# Mutating a minibinder against ComFB

A leucine lies exposed on a helix of the competence protein ComFB from Syntrophomonadaceae, flanked by valines and ringed by polar and charged side chains. This patch and part of a neighboring helix form the site for a 78-residue minibinder. All structures and effects described here come from computational prediction, and real binding may differ.

The target sequence, possibly a single domain of the protein: MEYKLCNIAEQLVWQEIDNVLEQKPDACGCDKCRADIAAYALNKVKPQYVVSRKGEVFARTQSLENSFRVGLLVAITEAVEIVTAYPRHE

The starting binder: NPPSPVGAAVRLKGKWTIIILDENGNLSMRVYEPEGVDTSSMSAKEFAQYLKDNPPEYLKEYDVELDKNGNILFYPKQ

In silico complex, binder last:
Amino acid sequence: MEYKLCNIAEQLVWQEIDNVLEQKPDACGCDKCRADIAAYALNKVKPQYVVSRKGEVFARTQSLENSFRVGLLVAITEAVEIVTAYPRHE
Amino acid sequence: NPPSPVGAAVRLKGKWTIIILDENGNLSMRVYEPEGVDTSSMSAKEFAQYLKDNPPEYLKEYDVELDKNGNILFYPKQ
Repeated sequence: MEYKLCNIAEQLVWQEIDNVLEQKPDACGCDKCRADIAAYALNKVKPQYVVSRKGEVFARTQSLENSFRVGLLVAITEAVEIVTAYPRHE
Repeated sequence: NPPSPVGAAVRLKGKWTIIILDENGNLSMRVYEPEGVDTSSMSAKEFAQYLKDNPPEYLKEYDVELDKNGNILFYPKQ
């Protein structure tokens, strides 16, 4: 069995970006813009490192408190505004 | 322990957006634009007080708080 050091905020951020972009159809959802959004948001929140087995990391995200999820959503919403104003894609 | 927030208000493209996580964890986002009121010119402090004084129906079951960093947060009423 193999264990990895994982930041479960990184696993959650992609799901939450998709959730936010579904509600903002005018925002760019390309791979580069999504990556820029994720980087901005993850730099604004406290990292959530755990030791976990591969394939179990997503289940660990279910233990995160609502206060963290709300803070992440705020960070993503701010990131979407910035990325939409200054896109770095082709 | 103090209760955890279940939502926030954020300014997006100059407008206040209300973010709520419901009891099932489902996200809703709504731009708050009441008729006849220029909420877009309000600061976070002004908007938090406005929401306390004029809660829309979907916020009546929540307490509105402004934290030390200037964030507007929503908590379920006990």

The binder lays a β-sheet across the helices. Its V10, L12, L21, L27 and M29 meet a target surface that includes V20, L73, V74 and T77, while P5 rests against target S67. Each mutant is compared with the reference, the best design up to that point.

## 1. I19V

I19V, within the binding region of the binder, is predicted to disfavor binding. I19 sits on strand 2 and only grazes target L73 and T77, yet with valine the complex can no longer be modelled reliably. Such light contact explains little, though the missing methyl group may help fill the space between sheet and helix. Isoleucine stays.

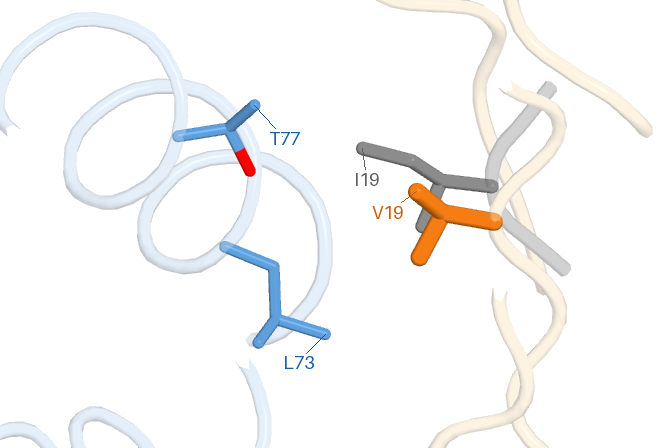
I19V beside target L73 and T77, with the old side chain in gray, the new one in orange and target residues in blue. Throughout, dashed lines are the polar contacts of just the one model drawn; only those that persist from model to model count as bonds in the text.

## 2. P5I

Basically, P5I pushes predicted binding downward. P5 lies in the loop before strand 1, against target S67, and the isoleucine mutant has no dependable placement on the target. Proline restricts the backbone as isoleucine cannot, so the loop may lose a useful shape. The mutation is dropped.

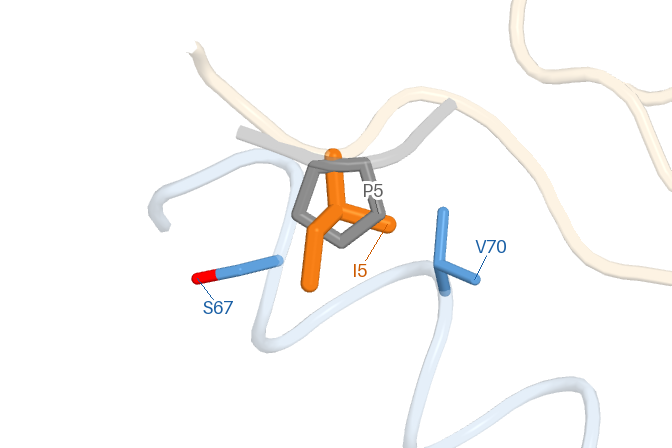
P5I near target S67 and V70.

## 3. M29S

It would seem from the prediction that M29S leaves affinity for the target lower. M29, on strand 3, reaches target V20, Q23 and T77, spanning both helices. Serine is short and polar and presumably leaves that surface uncovered, although the modelled complex is too uncertain to show it. The reference stands.

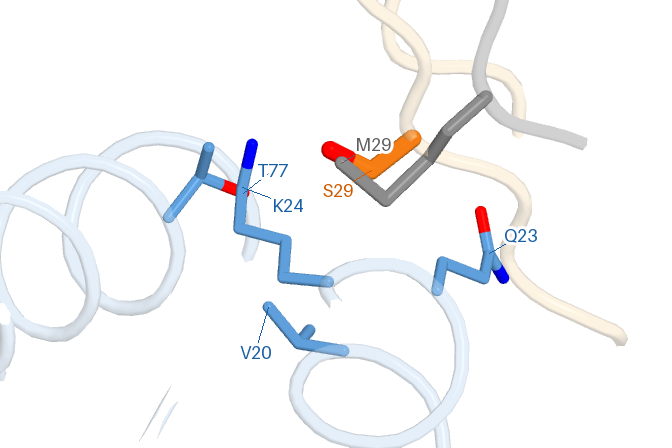
M29S with target V20, Q23, K24 and T77.

## 4. M29N

M29N is expected to disfavor binding to the target. Asparagine is larger than serine, but it too yields no trustworthy complex in place of methionine's contacts with target V20, Q23 and T77. An amide is costly to bury without partners, and the two mutants together suggest that this spot wants a nonpolar side chain. Methionine is retained.

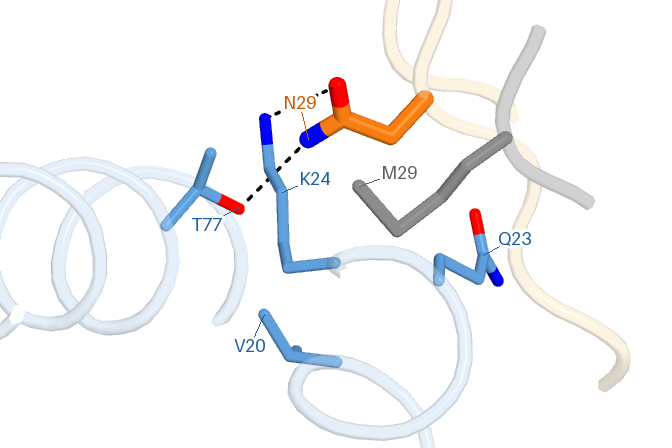
M29N among target V20, Q23, K24 and T77.

## 5. A8N

A8N pushes predicted binding sharply downward and is discarded. A8, on strand 1, just brushes target V70 and V74, and with asparagine the binder's position becomes uncertain. A light contact need not mean spare room: the sheet may lie too close to these valines to accept anything larger.

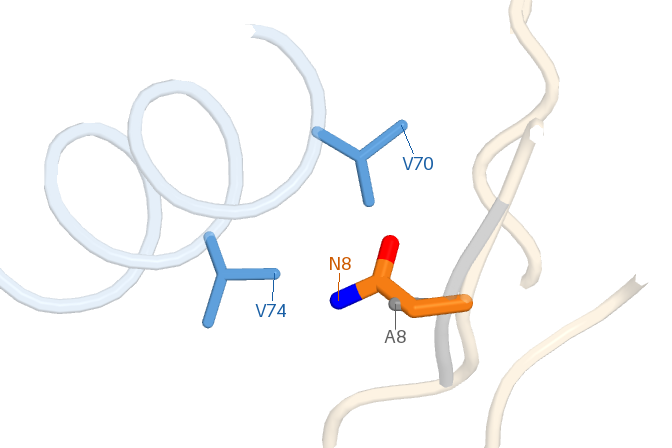
A8N facing target V70 and V74.

## 6. P5L

P5L would seem to leave modelled affinity lower. As with isoleucine, the proline's contact with target S67 gives way to a complex that cannot be placed with confidence. Both replacements are hydrophobic, so what matters is probably the ring's compactness or its hold on the backbone. P5 remains.

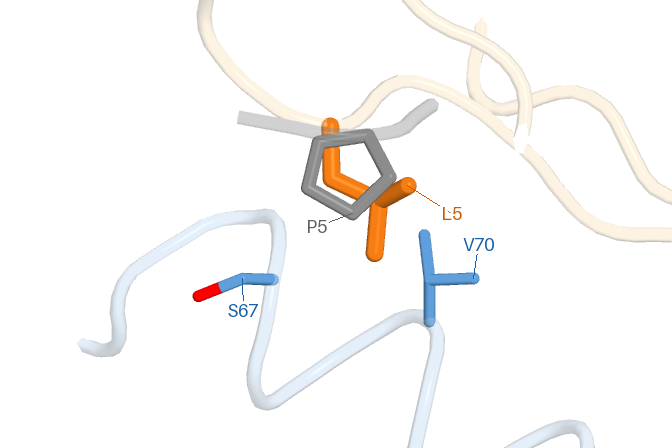
P5L next to target S67 and V70.

## 7. K13S

K13S is predicted to favor binding strongly. In the loop after strand 1, K13 uses only its backbone to hydrogen-bond with target E81. Serine preserves that bond and adds one to target K24, and removing a positive charge near that lysine plausibly helps too.

The sheet's contacts also rearrange. Binder L12 gains target Q23, I19 settles against L73, and L21 trades L73 for N66, while binder L27 loses its backbone bond to Q23. The benefit may therefore be more than local. This mutant becomes the reference.

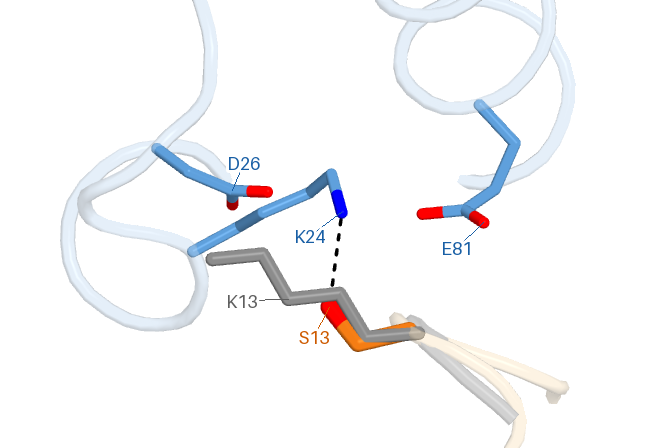
K13S with target K24, D26 and E81, the old binder superposed on the new pose.

## 8. V10F

V10F leaves predicted binding about where it was. V10, on strand 1, touches target V74 and T77, and phenylalanine extends that reach to E78. Binder L12 also gains E78, S13 gains a hydrogen bond to E81, and L21 recovers L73. However, L12 loses target Q23 and K24, and S13 loses its bond to K24. The changes appear to cancel, and valine is kept.

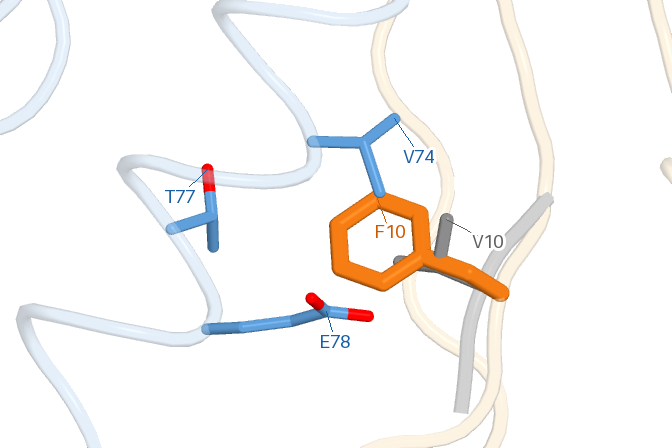
V10F against target V74, T77 and E78, with the old binder overlaid on the new pose.

## 9. L12F

It would seem that L12F lowers computed affinity. L12, on strand 1, lies among target Q23, K24, T77 and E81. Phenylalanine retains these and adds V20 and V80, so the contacts alone do not explain the decline. Perhaps a rigid ring fits between the helices less comfortably than leucine, which stays.

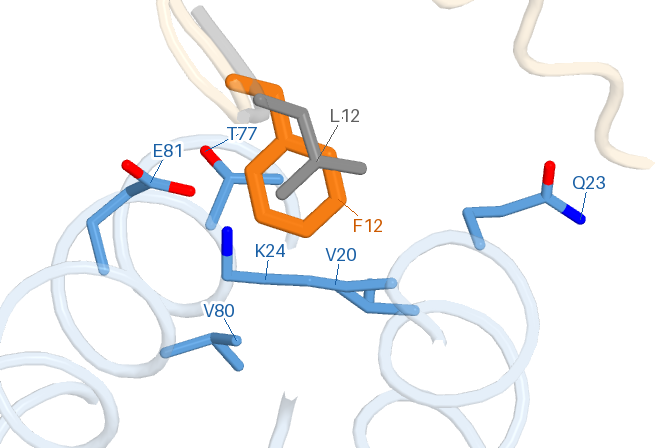
L12F surrounded by target V20, Q23, K24, T77, V80 and E81.

## 10. A8E

A8E is expected to disfavor binding heavily. Where alanine skims target V70 and V74, glutamate leaves no credible model of the complex. A carboxylate suits those valines poorly, but neutral asparagine fares badly too, so size may be the shared problem. The reference is unchanged.

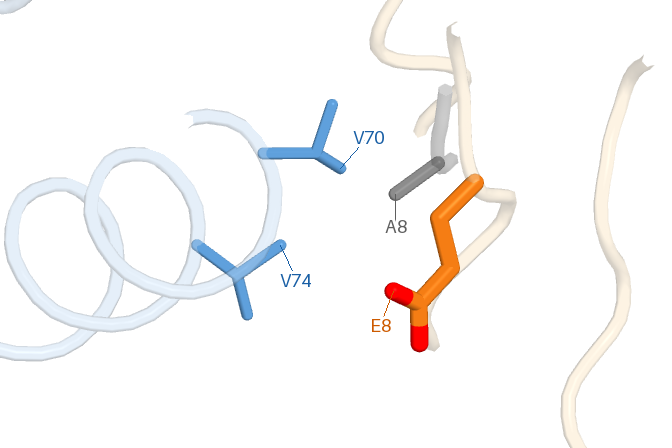
A8E opposite target V70 and V74.

## 11. L21H

Basically, L21H pushes modelled binding far downward. L21, on strand 2, lies against target N66, R69 and V70. Histidine gives up these contacts for L73, and binder G25 loses a backbone hydrogen bond to R69. Leucine probably suits the valine and the aliphatic stem of the arginine better than a polar ring does, and it is retained.

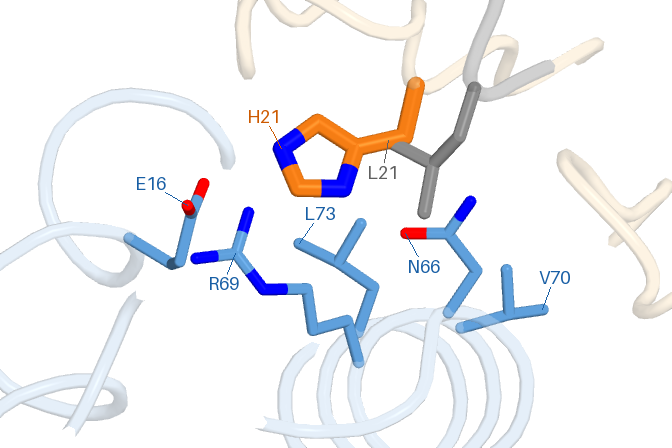
L21H with target E16, N66, R69, V70 and L73.

## 12. N71F

N71F would seem to leave predicted affinity lower. Binder N71, on strand 5, is at the fringe of target V74, and phenylalanine makes fuller contact with it. That apparent improvement does not account for the result. Asparagine may instead support the binder's local backbone shape, and it stays in place.

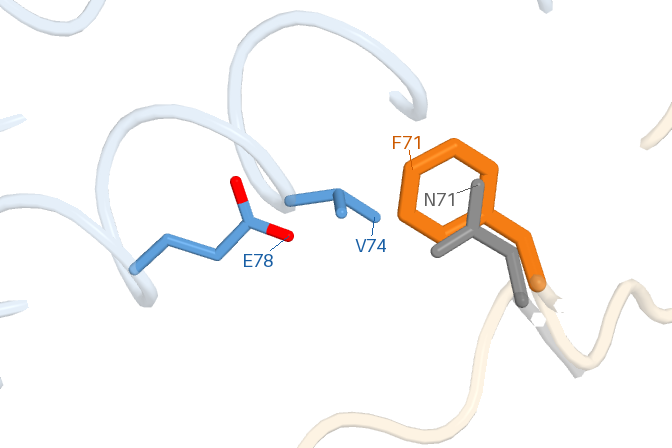
N71F near target V74 and E78.

## 13. M29I

M29I favors binding in the prediction. In the current reference, M29 touches target V20 and Q23; isoleucine holds both and regains T77. Its β-branched side chain is nonpolar, less flexible and well suited to a strand, which may explain the gain.

The binder also shifts on the target. Its L12 moves from Q23 and K24 toward E78, S13 gains a hydrogen bond to E81, I19 picks up V74, and V10 lets go of T77. The reference now carries K13S/M29I.

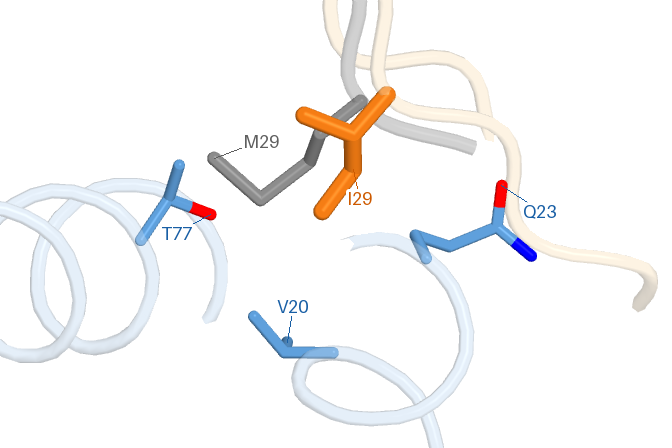
M29I with target V20, Q23 and T77, the old binder superposed on the new pose.

## 14. T17N

T17N pushes predicted binding upward. T17, on strand 2, makes only glancing contact with target T77, whereas asparagine hydrogen-bonds to target K24. Its amide oxygen is a natural acceptor for a lysine. No other contacts change, so this bond is the likely source of the gain. T17N joins the reference.

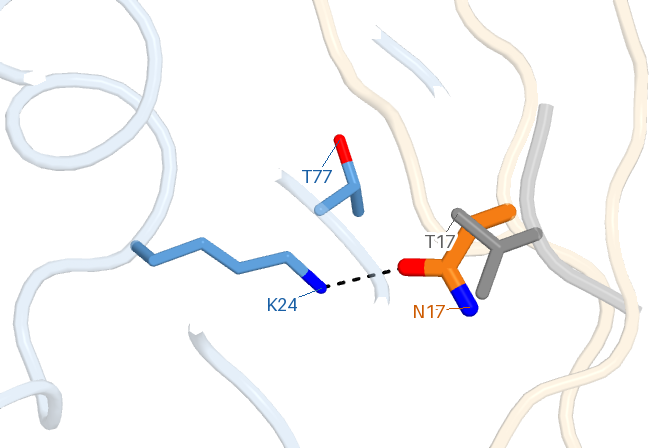
T17N with target K24 and T77.

## 15. G7F

It would seem that G7F leaves expected affinity much lower. G7, on strand 1, is marginally in touch with target V70, and phenylalanine gets no closer. Instead the binder shifts, separating its L12 from target E78 and breaking the bond from N17 to target K24. The ring probably disturbs how the sheet sits while offering nothing in return. Glycine is kept.

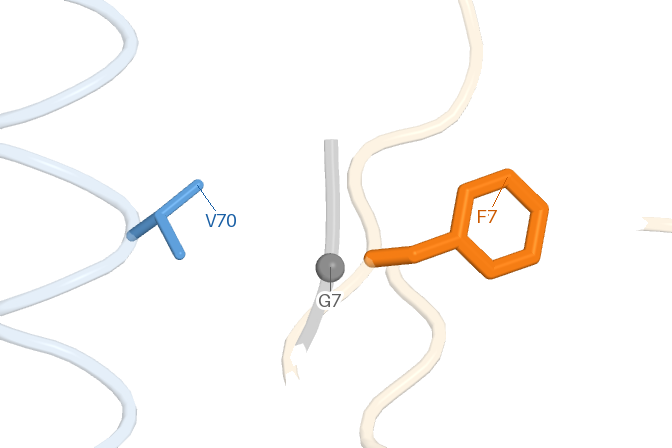
G7F beside target V70.

## 16. A8V

A8V is predicted to disfavor binding strongly. Valine presses more fully against target V70 and V74 than alanine does, and binder L27 gains contact with Q23. Across the interface, however, N17 loses its bond to target K24 and I29 loses V20. Since amide, acidic and hydrophobic replacements all do much worse, the likeliest reading is that extra bulk here unseats the sheet. A8 stays.

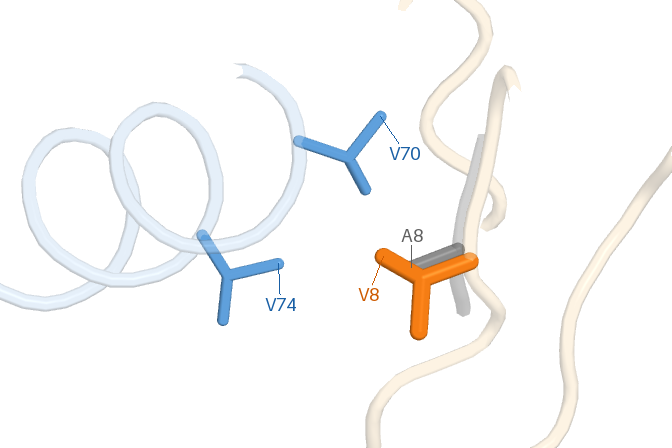
A8V against target V70 and V74.

## 17. V6T

Basically, V6T moves predicted binding neither way. At the start of strand 1, valine and threonine alike only skirt target N66 and V70. They have nearly the same shape, and this peripheral position seems indifferent to the hydroxyl. The reference keeps valine.

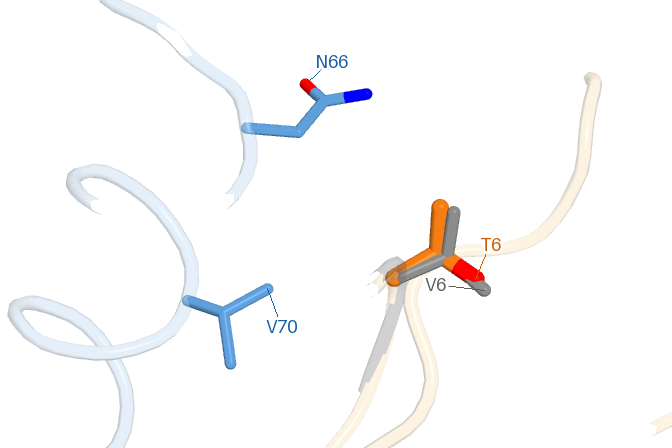
V6T near target N66 and V70.

## 18. I29L

I29L would seem to leave computed affinity lower. Leucine preserves the contacts with target Q23 and T77 and the backbone bond to Q23, but exchanges V20 for K24. Binder G25 gains a backbone bond to target R69, while I19 loses T77. Nonpolar character is evidently not enough at position 29; a shape that covers V20 probably matters too. Isoleucine is retained.

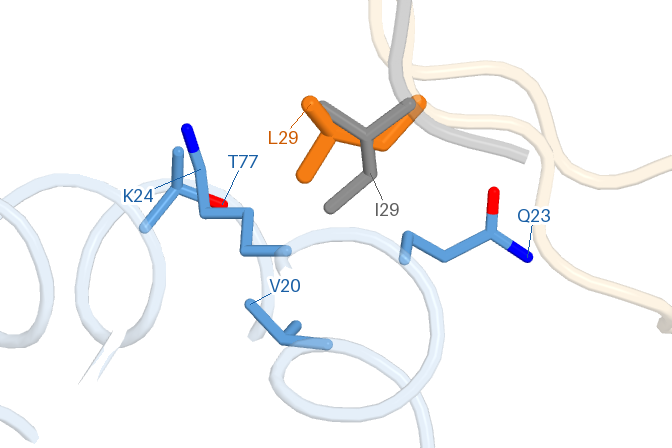
I29L among target V20, Q23, K24 and T77.

## The resulting design

The best design carries K13S/T17N/M29I. It is predicted to bind far better than the starting binder, and its interface is modelled with confidence.

Its sequence: NPPSPVGAAVRLSGKWNIIILDENGNLSIRVYEPEGVDTSSMSAKEFAQYLKDNPPEYLKEYDVELDKNGNILFYPKQ

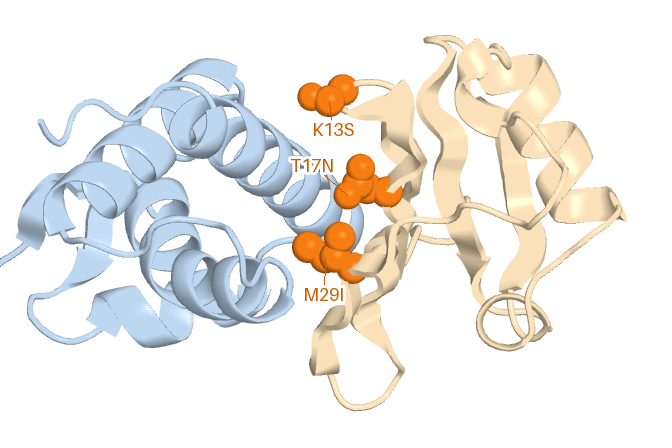
The whole final complex, with the target in pale blue, the binder in pale orange and the side chains that differ from the start as orange spheres.

## What this target wants

The predictions favor a sheet of medium-sized aliphatic side chains across the helices. Binder V10 covers target V74, L12 meets T77, E78 and E81, I19 spans L73, V74 and T77, and L21 lies against R69 and L73. On strand 3, L27 covers target N19, V20 and L73, and I29 covers V20, Q23 and T77, with both backbones hydrogen-bonding to Q23. Isoleucine is the preferred residue of those tried at 19 and 29.

At the charged edge, the predictions favor small, neutral polar residues: S13, which ends up bonded to target E81, and N17, bonded to target K24. Near target S67, V70 and V74, they favor keeping P5, G7 and A8 compact.

The changes to avoid are polar residues at binder positions 21 and 29, and extra bulk at 7 and 8. Phenylalanine is tolerated at 10 but disfavored at 12 and 71, despite touching more of the target. In these models, added contact is no substitute for a side chain that fits.